This site asks a binder to handle mixed chemistry: acidic side chains lie among a few arginines, hydrophobic groups and loop backbone, so any charge or bulk must be placed with care. The target is the SseB N-terminal domain-containing protein of [Ruminococcus] lactaris, and the binder is a nanobody. All structures and outcomes here are computed, and none has been measured.

Target: MADYEKAVKEGRLTLPSSDQCSKIAATTFTDAPDGILEIVIPANIIFIEEGTFADLKDVEWYETEPDNPVYVSRDGVLFSEQETCLFAFPAGRTGIYPIPENVVRLAKDAFSESRLFKVIGMKERGMEQTDLPDTLVVE

Starting nanobody: QVQLVESGGGLVQPGRSLRLSCAASGYISRGSQRAWYRQAPGKQRELVASITTESNIEYADSVKGRFTISRDNGKNTVYLQMNSLKPEDTAVYYCNVPTGDYWGQGTQVTVSS

Numbering runs sequentially along each chain, with no antibody scheme. Changes are always in the binder, and each mutant is built on and compared with the best design so far. The starting nanobody has no reliably predicted binding mode.

## I28V and T99R

The first mutant carries I28V in CDR1 and T99R in CDR3. The predicted verdict is an improved binder. A defined pose appears, with R99 lying against target L37 and forming a salt bridge with target E60. V28 makes no lasting contact. The arginine, with its greasy stem and positive tip, is the likelier cause, though the changes are not tested separately. Both are carried forward.

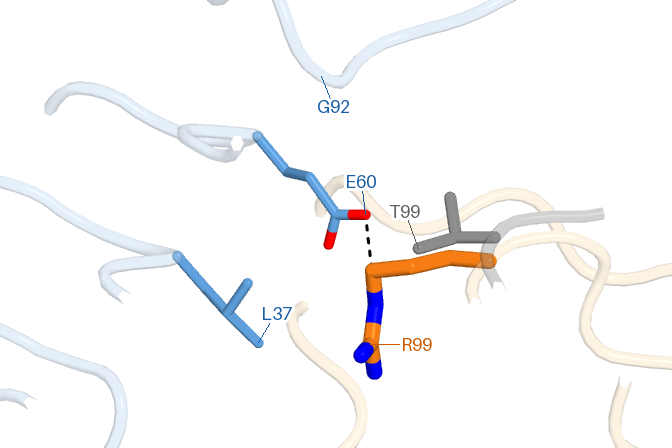
T99R near target L37, E60 and G92, with the old side chain gray, the new one orange and target residues blue. Each close-up shows one of several predicted models, with close polar atoms joined by dashes; the description keeps to bonds found in a majority of the models.

## T52V

As far as binding goes, T52V in CDR2 is predicted to be beneficial. Both threonine and valine rest against target R93, and binder R99 now also packs against target E60. Replacing a hydroxyl with a methyl preserves the shape and may better suit the aliphatic part of R93. V52 is kept.

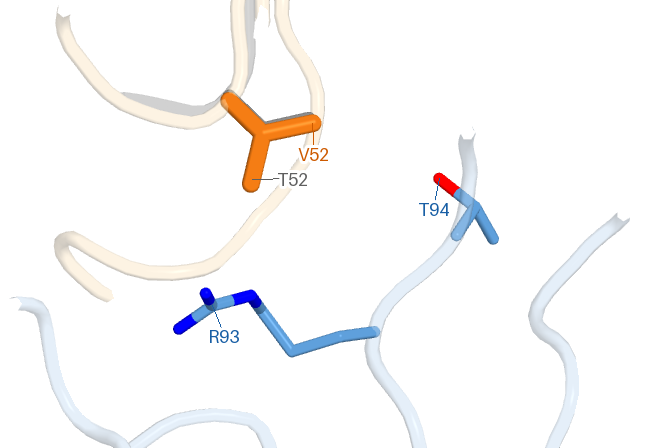
T52V beside target R93 and T94.

## G31W and S32L

In predicted binding, G31W with S32L in CDR1 is a large step backward. G31 only grazes target E60, W61 and R93, while S32 hydrogen-bonds to E60; the mutant has no dependable pose. Tryptophan may not fit where glycine does, and leucine cannot supply the serine's hydroxyl. Either could be responsible, and both are dropped.

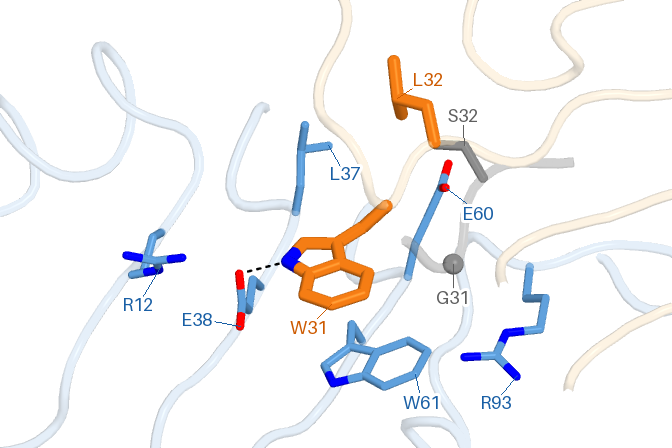
G31W and S32L among target L37, E38, E60, W61 and R93.

## Q33E and N56D

This mutant combines Q33E in CDR1 with N56D in CDR2, and the prediction is an improved binder. E33 keeps the glutamine's hydrogen bond to target T94. N56 bonds to the backbone of target T94 and I96, whereas D56 bonds only to that of I96. Binder Y27 gains contact with target E10, and R99 loses its packing on target E60.

These contacts do not clearly explain the gain. Carboxylates may be better acceptors for this loop, or may benefit from the nearby target R93. Both changes are kept.

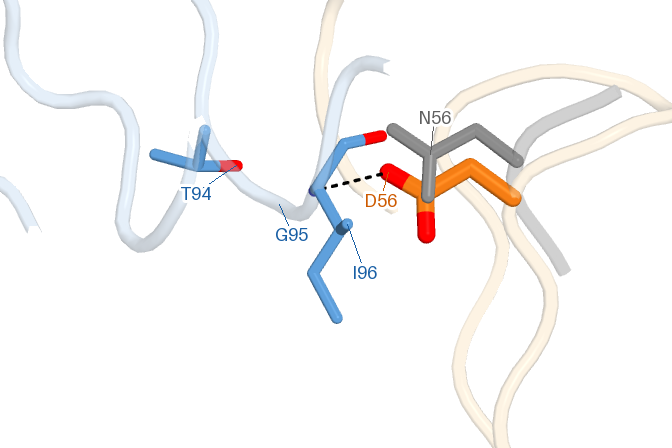
N56D beside target T94, G95 and I96.

## I57T

For binding, I57T in CDR2 is predicted to be neutral. Neither side chain touches the target consistently, which probably explains the indifference. The best design so far retains I57.

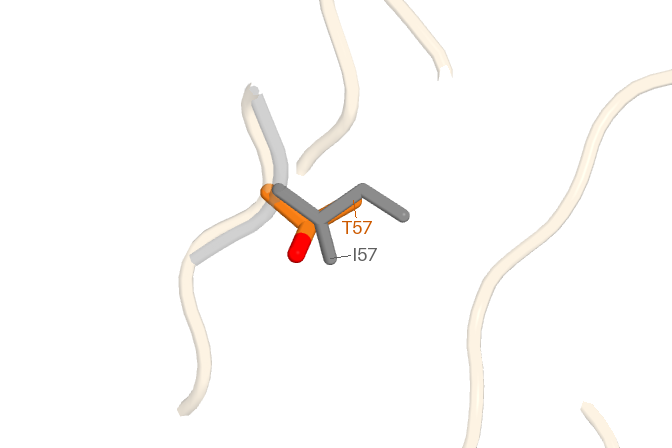
I57T, with no target residue close enough to draw.

## S29I and S32T

S29I with S32T in CDR1 is a major setback in predicted binding. Both serines hydrogen-bond to target E60, S32 through its backbone as well, and the mutant cannot be placed with confidence. Threonine retains a hydroxyl and isoleucine does not, so S29I is the stronger suspect, though it is not isolated. Neither change is kept.

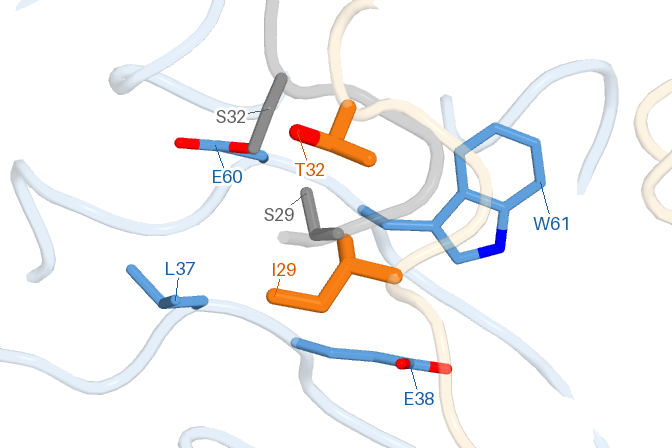
S29I and S32T near target L37, E38, E60 and W61.

## T53I and I57T

Next come T53I and I57T together in CDR2, and the computed verdict is an improved binder. T53 only brushes target R93, while I53 packs against target D75. Position 57 still makes no steady contact. Binder Y27 leaves target E10 to rest on target G35 and bond to its backbone, and R99 regains its packing on target E60.

Since I57T alone is neutral, T53I probably supplies the gain, perhaps by filling space that threonine leaves open. Both are carried forward.

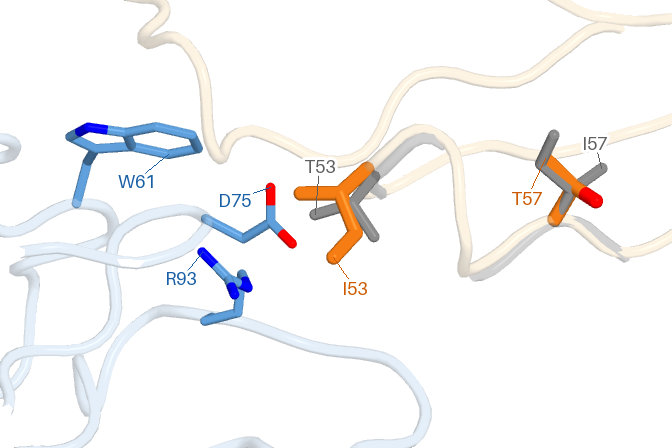
T53I and I57T, with target W61, D75 and R93.

## D56G and R99H

D56G in CDR2 with R99H in CDR3 is predicted to be strongly detrimental. Glycine gives up the hydrogen bond to the target I96 backbone. H99 packs against and hydrogen-bonds to target D58 and E60, but lacks arginine's salt bridge and its contact with target L37. CDR1 also shifts: Y27 trades target G35 for a hydrogen bond to target E38, and S29 comes off L37.

A shorter, mostly uncharged histidine seems a poor substitute for arginine, but the loss at position 56 may matter too. Both changes are discarded.

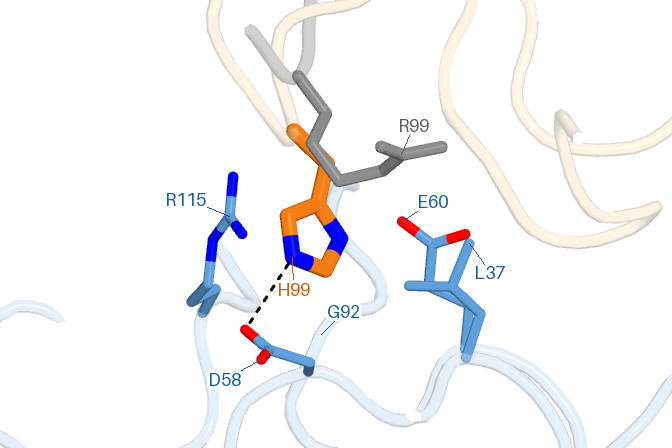
R99H among target L37, D58, E60, G92 and R115.

## Y27L and S29D

In modelled binding, Y27L with S29D in CDR1 falls far behind the best design so far. Y27 covers target G35 and L37 and bonds to the G35 backbone. S29 sits against target L37 and E38 and bonds to E60. After the changes, no trustworthy pose remains. Leucine lacks tyrosine's ring and hydroxyl, and aspartate would put a negative charge beside two glutamates. The effects cannot be separated, and neither change is kept.

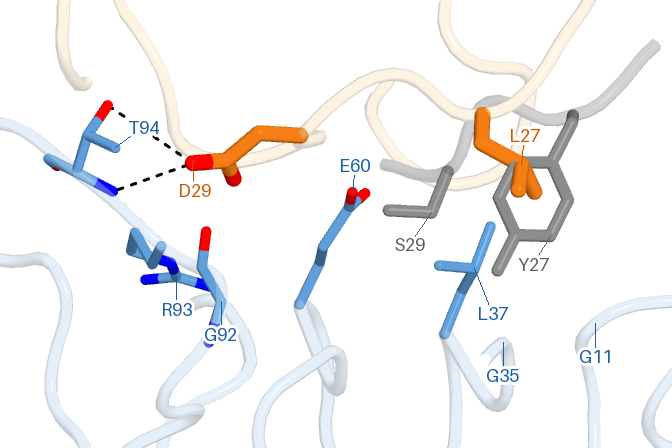
Y27L and S29D near target G35, L37 and E60.

## R99M

This mutant carries R99M alone, and the predicted result is an impaired binder. Methionine packs against target R115, abandoning arginine's contacts with target L37 and E60. Again binder Y27 moves from target G35 to E38, and S29 loses L37. A long side chain is evidently not enough, which suggests that the salt bridge to E60 helps hold the pose. R99 stays.

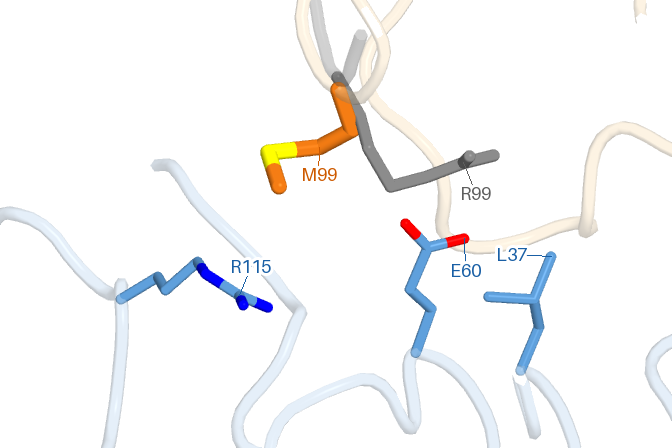
R99M with target L37, E60 and R115.

## E33Q and D56S

As for binding, E33Q in CDR1 with D56S in CDR2 is expected to be highly detrimental. Q33 still hydrogen-bonds to target T94, but S56 loses the backbone bond to target I96 and only skims G95 and I96. Binder Y27 and S29 shift as they do with R99M. Serine may be too short to reach the backbone, although the mutant also removes two negative charges, so D56S cannot take all the blame. E33 and D56 remain.

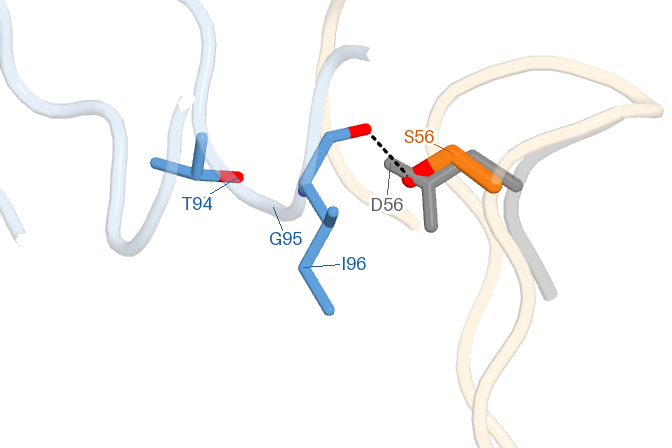
D56S beside target T94, G95 and I96.

## R30K and S32F

R30K with S32F in CDR1 is a steep drop in predicted binding. R30 forms salt bridges with target E38 and E63, bonds to E38 through its backbone and lies against W61, while S32 holds target E60. The mutant has no reliable pose. Lysine preserves the charge, whereas phenylalanine replaces a small hydroxyl-bearing side chain with a large ring, making S32F the more plausible cause. Both are dropped.

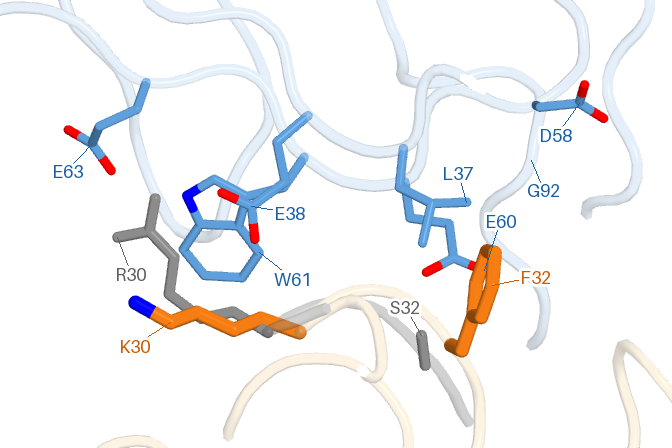
R30K and S32F laid onto the earlier design's pose, near target E38, E60, W61 and E63.

## E58N

For E58N in CDR2, the prediction is an equivalent binder. Neither glutamate nor asparagine here contacts the target steadily, so the charge appears to matter little. The binder keeps E58.

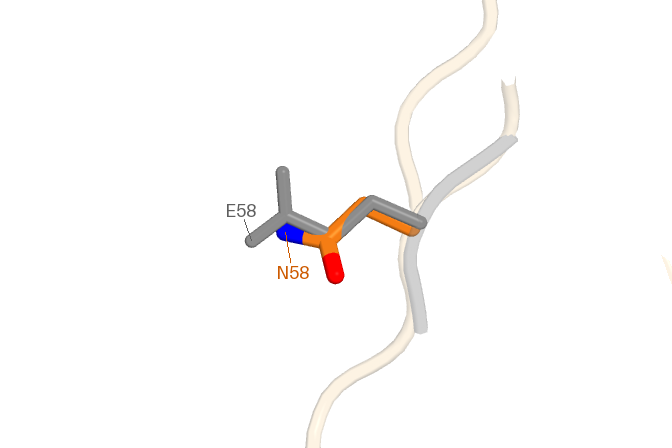
E58N, with no target residue near enough to show.

## R30F and S32T

As far as binding goes, R30F with S32T in CDR1 is computed to be neutral. F30 keeps the contact with target W61 but loses both salt bridges and the backbone bond to target E38. T32 preserves both kinds of hydrogen bond to target E60. Binder S29 loses its packing on target L37, and R99 its packing on E60.

The salt bridges of R30 thus seem dispensable, perhaps because aromatic packing compensates. Threonine's tolerance here also strengthens the earlier suspicion of S29I. Neither change is adopted.

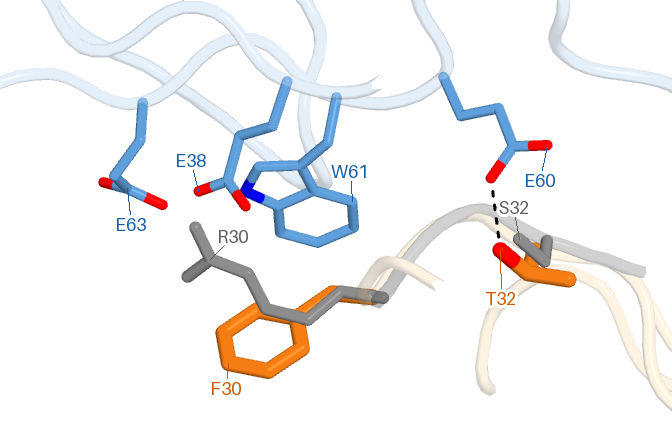
R30F and S32T with target E38, E60, W61 and E63.

## I53F

In predicted binding, I53F in CDR2 is a large step backward. I53 packs against target D75, but with phenylalanine no convincing pose is found. The space that accommodates isoleucine is probably too tight, or the wrong shape, for a rigid ring. I53 stays.

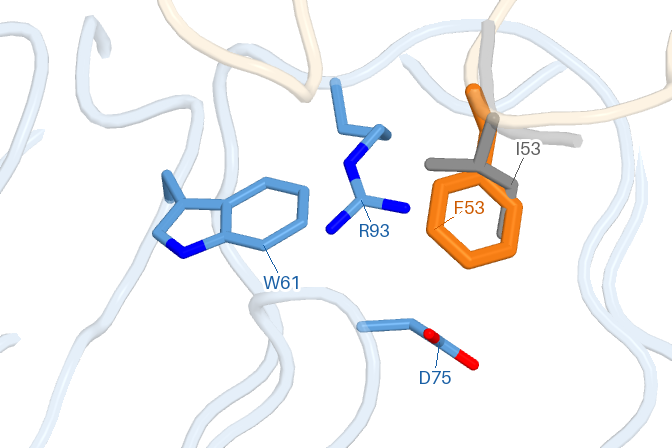
I53F near target W61, D75 and R93.

## What the target wants

The best design overall is the T53I and I57T mutant, which also carries I28V, Q33E, T52V, N56D and T99R. Its modelled interface is confident, and it is predicted to bind far better than the start.

Final nanobody: QVQLVESGGGLVQPGRSLRLSCAASGYVSRGSERAWYRQAPGKQRELVASIVIESDTEYADSVKGRFTISRDNGKNTVYLQMNSLKPEDTAVYYCNVPRGDYWGQGTQVTVSS

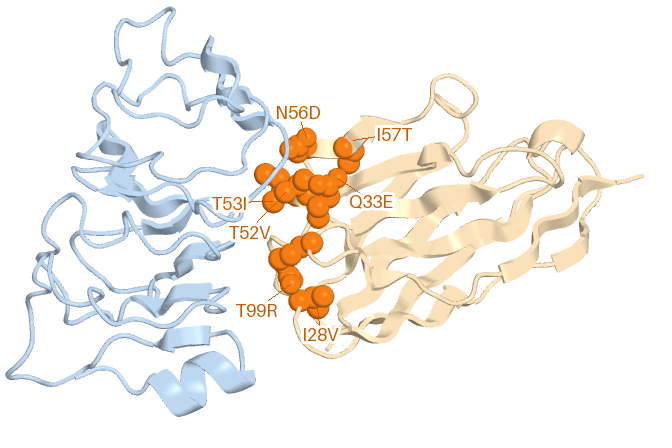
The final complex, with the target pale blue, the binder pale orange and side chains that differ from the start as orange spheres.

The predictions favor surrounding target E60 with partners: arginine at binder position 99, serine at 29, and serine or threonine at 32. Binder Y27 covers target G35 and L37, while position 30 meets target W61 with either arginine or phenylalanine. Along the target loop from R93 to I96, they favor valine at binder position 52 and the acidic pair E33 and D56. Isoleucine at 53 suits the space by target D75, and positions 57 and 58 appear to matter little.

The predictions disfavor methionine at 99 and phenylalanine at 53. On the weaker evidence of paired changes, they also argue against histidine at 99, bulk at 31 or 32, replacing Y27 or S29, and shortening D56.